Variants of a minibinder against a Knr4/Smi1-like protein

The target was a Knr4/Smi1-like domain-containing protein from Bacillaceae.

Target sequence: MNNYITWKYREEEVSEAKVVELGQQLGFQLPQDYIDCVKVNGGASVEPESFMAGTIERCFGGLFRYDDEENVDYIVKVYEDYQPSLPEKIFPFADDPAGNLICFDYSSSETNPFIVFWDHEGAWEKEAIMEEEGLTSEEAEVYMREQLTYVAASFTELLESLRDSEG

Starting minibinder sequence: MKKETAERLISILERAIAILMGQVVEVREIEKNSGGEDADMAHEIWKILKMLIRSAIVARYYVRGLKRPN

This is the structural model for those sequences.
Amino acid sequence: MNNYITWKYREEEVSEAKVVELGQQLGFQLPQDYIDCVKVNGGASVEPESFMAGTIERCFGGLFRYDDEENVDYIVKVYEDYQPSLPEKIFPFADDPAGNLICFDYSSSETNPFIVFWDHEGAWEKEAIMEEEGLTSEEAEVYMREQLTYVAASFTELLESLRDSEG
Amino acid sequence: MKKETAERLISILERAIAILMGQVVEVREIEKNSGGEDADMAHEIWKILKMLIRSAIVARYYVRGLKRPN
Repeated sequence: MNNYITWKYREEEVSEAKVVELGQQLGFQLPQDYIDCVKVNGGASVEPESFMAGTIERCFGGLFRYDDEENVDYIVKVYEDYQPSLPEKIFPFADDPAGNLICFDYSSSETNPFIVFWDHEGAWEKEAIMEEEGLTSEEAEVYMREQLTYVAASFTELLESLRDSEG
Repeated sequence: MKKETAERLISILERAIAILMGQVVEVREIEKNSGGEDADMAHEIWKILKMLIRSAIVARYYVRGLKRPN
């Protein structure tokens, strides 16, 4: 079924090997449907752009890119910037317009992650949570995962859910 | 760092983020309601605003945390 989406403002294409290599460098086996998309659409925004995270309508901002190591959207830089505030087994692959993240969640599978939304306004660094709240590392991790909202079972399902905003 | 100083710096960064998020709303409306060159420029401005928001988020994170990320 064609979901009538259009990728806009894509950057340079990269090899599939480059996408796989960088995912592995960061500790993740990326799903093939995403690899097939991001190797040609890195950096792109999409129309239609709206999707649901729980009961809240959110917007797809853009895919992170796997080239241009000095770019703010280079996947290694993105991961390094956000990793201290992200729960374990979370890989950010896209953002929204306000700097929140759309992520793969590997908590149930190393190869078939589902999709979650991460809101930066509620996020704290794990070590800060441990100190301020008097929590163990494991307890802090549970706290951090409470900031995630379920979106979709797969990258393809997310794309199929994209729609125009109600307004 | 003194607790009072950290609280003030976090407040400054949070206000900056809120302002930038409002500007993102405005520039995205321009992008959606424009065509061609005008929409392309609005898209570039949005990328700049996103960069500023991310920088402020990272700075706030640094102030909140006991150590710098990475």

All structures and effects on binding described here were predicted by computation, and none was measured.

The first design carried M51→F in the binder's second helix, and predicted affinity rose. Both side chains lay against target V72, but with phenylalanine present, binder R54 gained a salt bridge to target D81 and binder K50 packed against target D95. The benefit may therefore have come through these neighbours. This design became the running best.

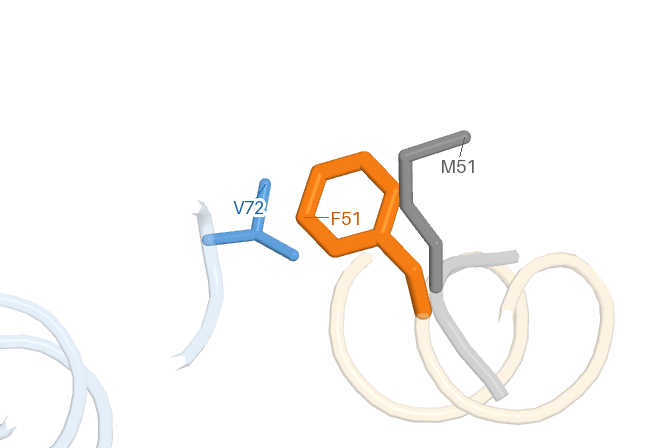
M51→F beside target V72, with the old side chain in gray, the new one in orange and the target in blue. Here and below, any dashes link polar atoms that lie close in one sampled model; the discussion ignores those that don't recur across predictions.

With I53→V and R60→M, both in the second helix, predicted affinity fell sharply. The shorter valine only grazed target A98, and methionine could not replace the arginine's hydrogen bond to the backbone of target H120. Since I53→V was tolerated in other combinations, the loss of the arginine was the likelier cause. Neither mutation was kept.

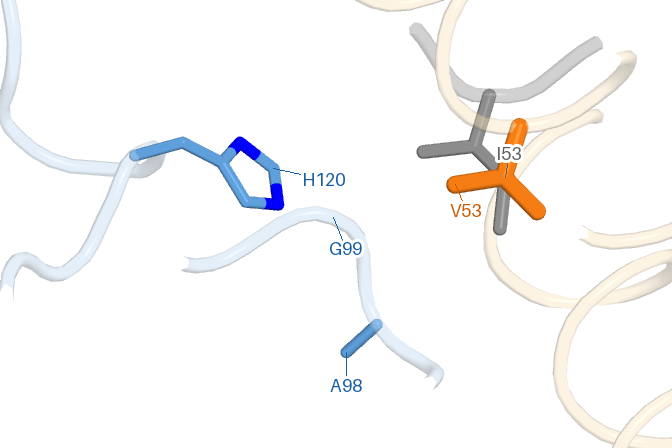
I53→V near target A98, G99 and H120.

The combination of D40→T, K50→R and F51→L was predicted to be harmful and was set aside. Threonine lost the aspartate's hydrogen bond and packing with target Y9. Arginine kept the salt bridge to target D95 but no longer packed against it, while leucine still met target V72. The cost could not be assigned to one mutation.

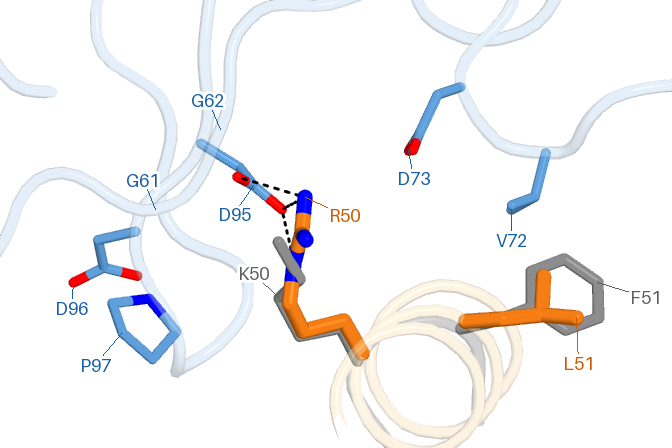
K50→R and F51→L among target residues including V72, D95 and P97.

Introducing M21→I, D40→V and I53→V left predicted affinity about the same, and the running best stood. In the first helix, isoleucine preserved the methionine's contact with target A98. The valines loosened the binder's hold on target Y9 and A98, but binder E31 took up a hydrogen bond and packing with Y9, which may have compensated.

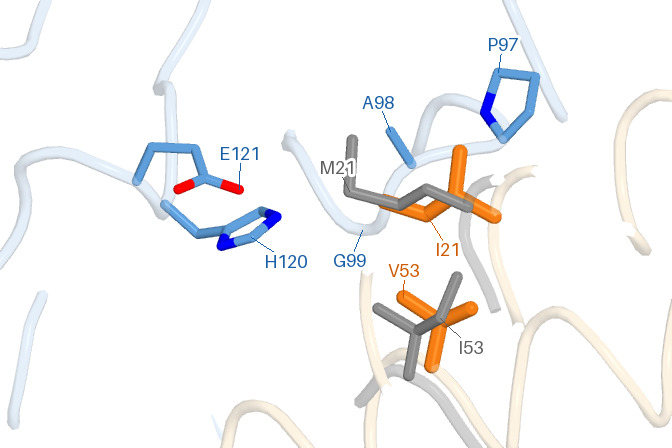
M21→I and I53→V near target P97, A98 and G99.

On its own, I17→Y in the first helix was predicted to be harmless but no improvement. Isoleucine had scarcely reached target H120, whereas tyrosine packed against it and hydrogen-bonded to both H120 and the backbone of target A98. Losses elsewhere, including the hydrogen bond from binder W46 to the backbone of target P97, perhaps offset these gains. The design was not carried forward.

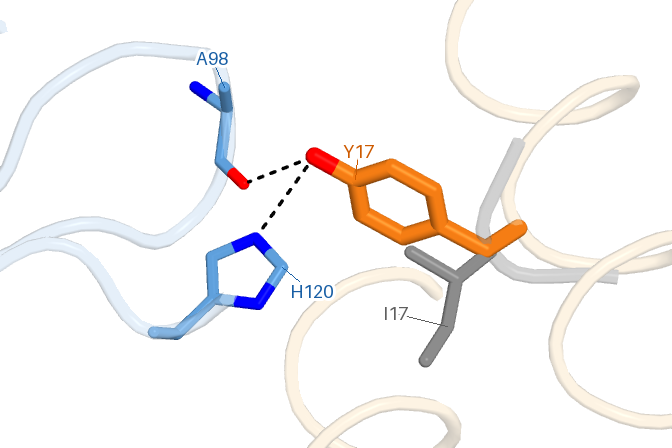
I17→Y beside target A98 and H120.

Pairing R54→N with I57→V produced a large decrease in predicted affinity, and the pair was dropped. From the second helix, the arginine had formed salt bridges with target D73 and D81 and a hydrogen bond to the backbone of target V72. The short, neutral asparagine engaged only target Y82, and the binder shifted on the target. Valine still rested on target H120, so removing the positive charge from an acidic patch was the more plausible cause.

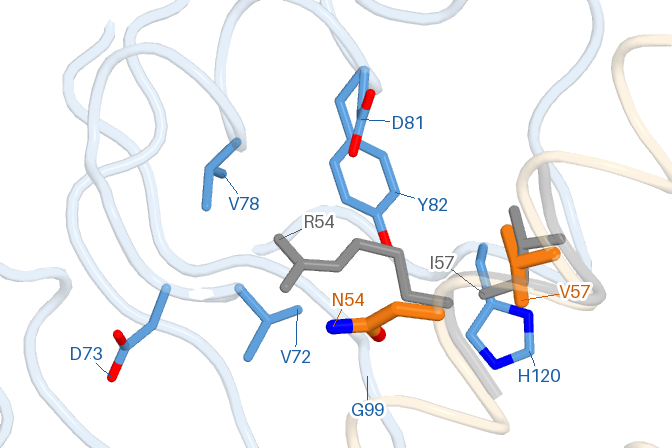
R54→N and I57→V among target residues including D73, D81, Y82 and H120.

Predicted affinity held steady with Y61→L and Y62→K, late in the second helix. Leucine exchanged the tyrosine's contact with target E125 for packing against target Y82, S85 and A123, apparently an even trade. Position 62 went from having no stable partner to brushing E125. The running best was unchanged.

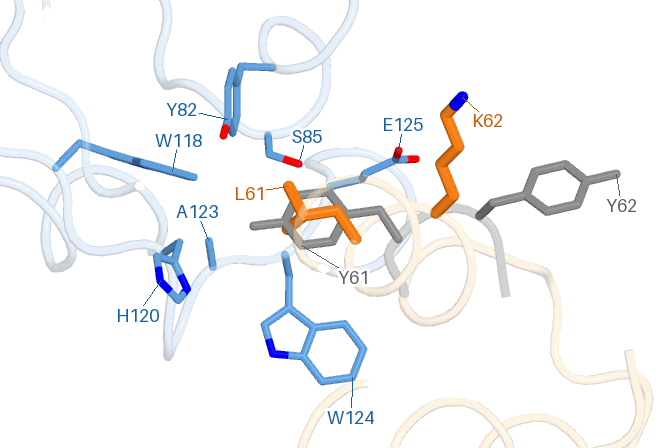
Y61→L and Y62→K near target Y82, S85, A123 and E125.

When I17→Y, I53→V and I57→V were made together, predicted affinity increased, and all three entered the running best. Tyrosine again hydrogen-bonded to target H120 and the backbone of target A98, and now packed against both. Binder V53 and V57 retained the isoleucines' contacts with A98 and H120, respectively. Because tyrosine alone had brought no gain, the smaller neighbours may have given its ring room to settle.

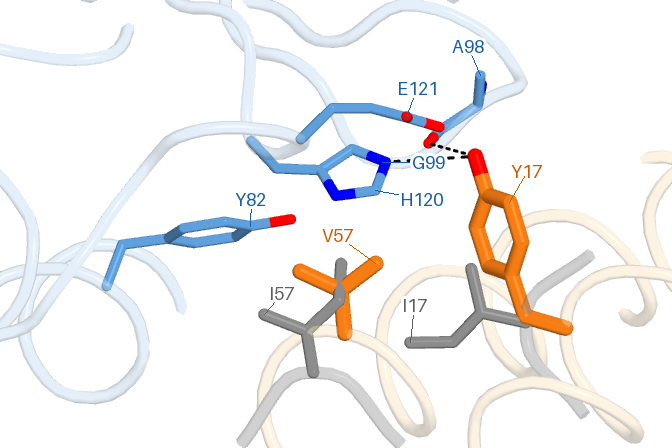
I57→V and I17→Y near target Y82, A98 and H120.

F51→N made little difference to predicted affinity and was not retained. Asparagine lay against target V72 as phenylalanine had. An aromatic ring thus seemed dispensable in this background, and contact with V72 alone did not explain the earlier advantage over methionine.

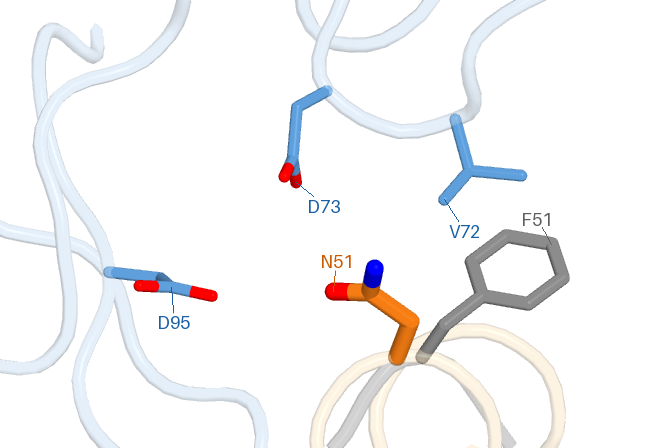
F51→N beside target V72, D73 and D95.

R68→K, in the binder's C-terminal loop, was predicted to be harmless. Arginine had made no lasting contact and lysine only skimmed target E131, consistent with a conservative exchange at the edge of the interface. The running best kept its arginine.

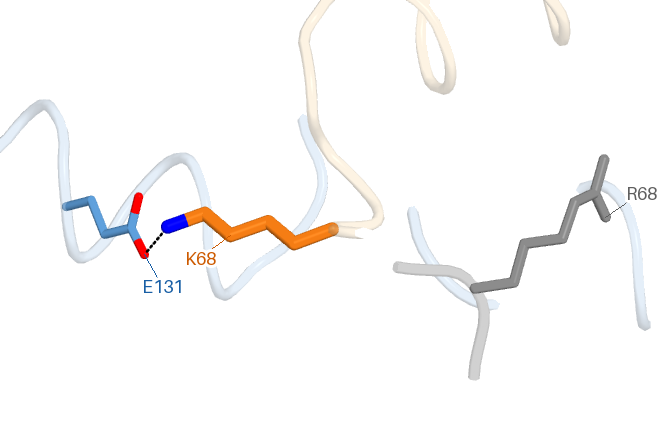
R68→K near target E131, with the old binder laid onto the new pose.

A design bearing D40→V, K47→Y and F51→M fell in predicted affinity and was discarded. Valine gave up the hydrogen bond to target Y9, this time with no replacement. Tyrosine traded the lysine's salt bridge with target E11 for a hydrogen bond and packing with target D73. Methionine stayed on target V72 but reversed an earlier favourable mutation. Any of the three could have contributed.

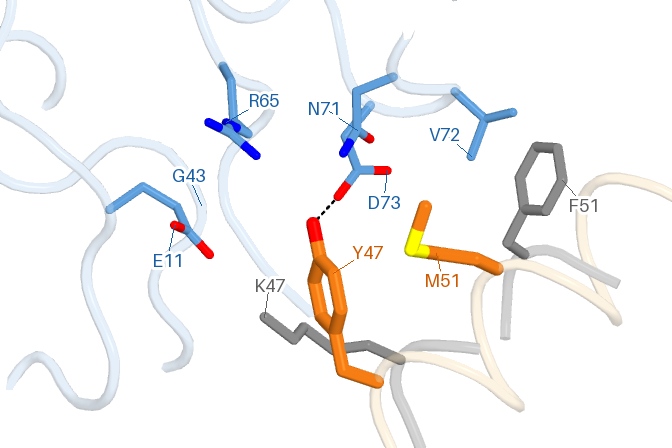
K47→Y and F51→M among target residues including E11, V72 and D73.

After A39→V and F51→Y, predicted affinity was essentially unchanged. Valine, like alanine, made only glancing contact with target Y9. Tyrosine took over the packing against target V72, and its hydroxyl found no new partner on the target. Neither mutation was adopted.

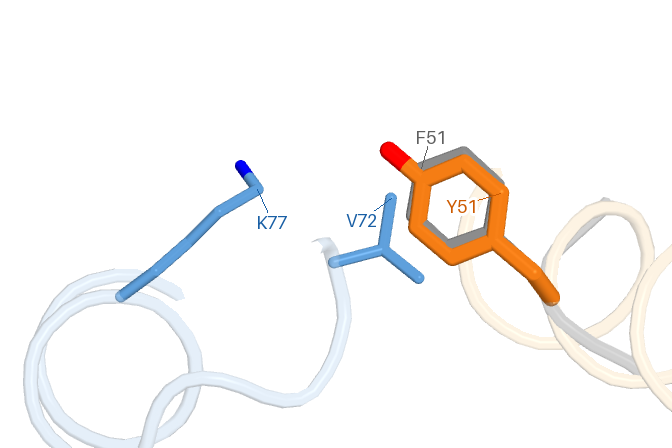
F51→Y beside target V72 and K77.

Together, Y17→F and Y61→N were predicted to be helpful, giving a new running best. Phenylalanine lost the tyrosine's hydrogen bonds but stayed against target A98 and H120, suggesting that the ring mattered more than the hydroxyl. Asparagine gave up a hydrogen bond to target S85 and packing with S85 and E125. Meanwhile, binder R64 gained hydrogen bonds to the backbone of target E121 and A123 and packed against target W124. A smaller residue at 61 may have let this arginine approach, although neither mutation was tested alone.

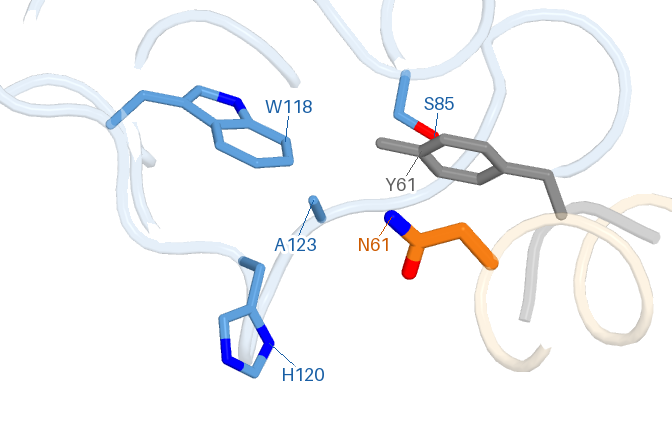
Y61→N near target S85, W118, H120 and A123, with the old binder laid onto the new pose.

Y62→R had no appreciable effect on predicted affinity and was not kept. Like tyrosine, arginine hardly reached target E125, and no salt bridge formed despite their opposite charges.

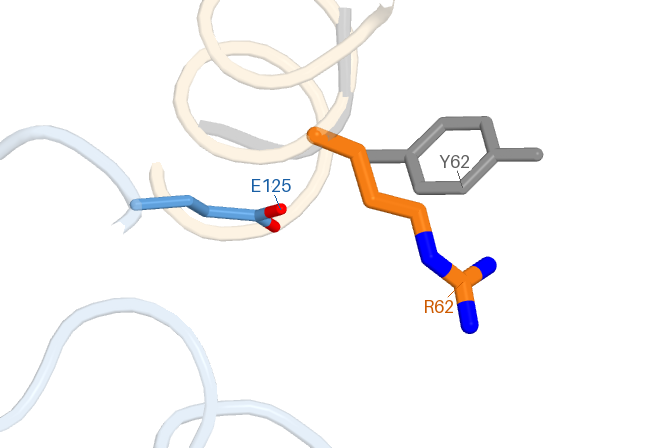
Y62→R near target E125.

With G65→M, near the end of the second helix, predicted affinity stayed level. Methionine packed against target P84 and E125, where glycine had offered almost nothing. However, binder R60 and R64 lost their hydrogen bonds to the backbone of target H120 and E121, respectively, possibly cancelling the benefit. Glycine remained in the running best.

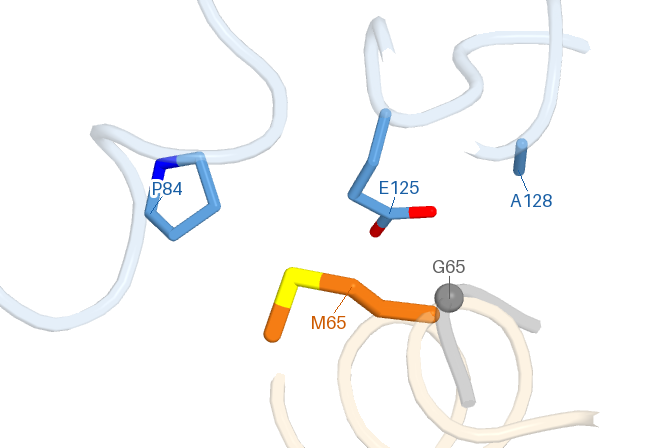
G65→M beside target P84, E125 and A128.

The set R28→K, E31→W and Y62→F was predicted to be neutral and was not adopted. In the first helix, lysine preserved the salt bridge to target E49, and tryptophan lay against target Y9, which glutamate had only brushed. Position 62 remained marginal. The contacts did not explain why the added packing brought no gain.

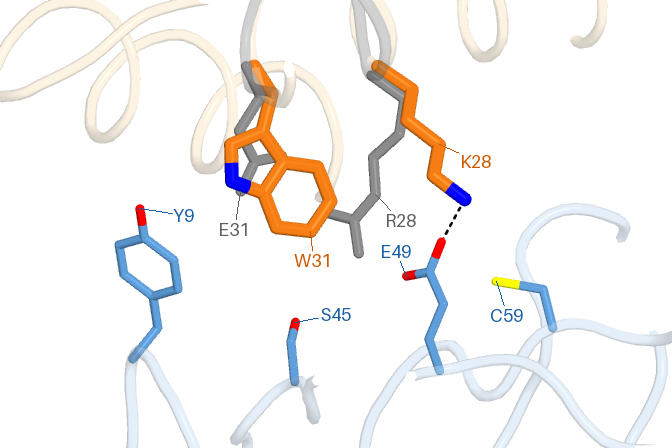
R28→K and E31→W near target Y9, S45, E49 and C59.

The best design overall was the one obtained with Y17→F and Y61→N. It differed from the start by I17→F, M51→F, I53→V, I57→V and Y61→N. Its predicted affinity was far higher than that of the start, and its interface was modelled with confidence.

Final sequence: MKKETAERLISILERAFAILMGQVVEVREIEKNSGGEDADMAHEIWKILKFLVRSAVVARNYVRGLKRPN

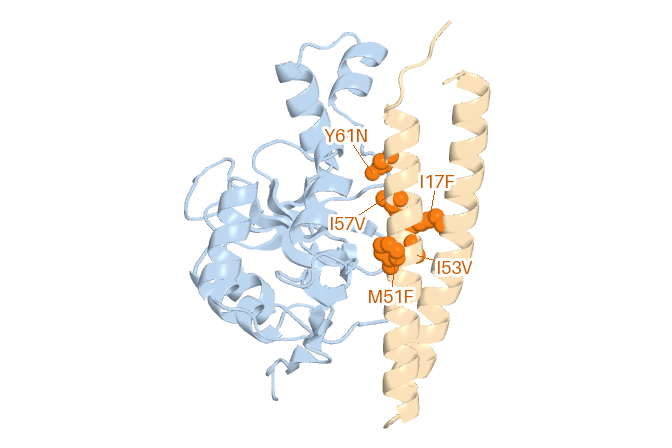
The whole final complex, with the target in pale blue, the binder in pale orange and side chains that differ from the start as orange spheres.

Taken together, the predictions favoured nonpolar cover for target P97, A98 and H120: binder M21 and W46, and an aromatic ring at 17 combined with valines at 53 and 57. Around this patch, basic binder residues met acidic target residues, with R28 and K32 at E49, K47 at E11, K50 at D95, and R54 at D73 and D95. Binder D40 hydrogen-bonded to target Y9, binder V58 packed against target D81 and Y82, and binder R60 and R64 held the backbone of the target loop from H120 to A123, with a small polar residue at 61 beside them.

Against target V72, the predictions preferred phenylalanine to methionine at binder position 51, although tyrosine and asparagine served about as well as phenylalanine. Mutations at binder positions 62, 65 and 68 offered no predicted gain. The changes most clearly disfavoured were those that included replacing binder R54 or R60 with a neutral residue, followed by combinations that gave up the hydrogen bond to target Y9 without supplying another.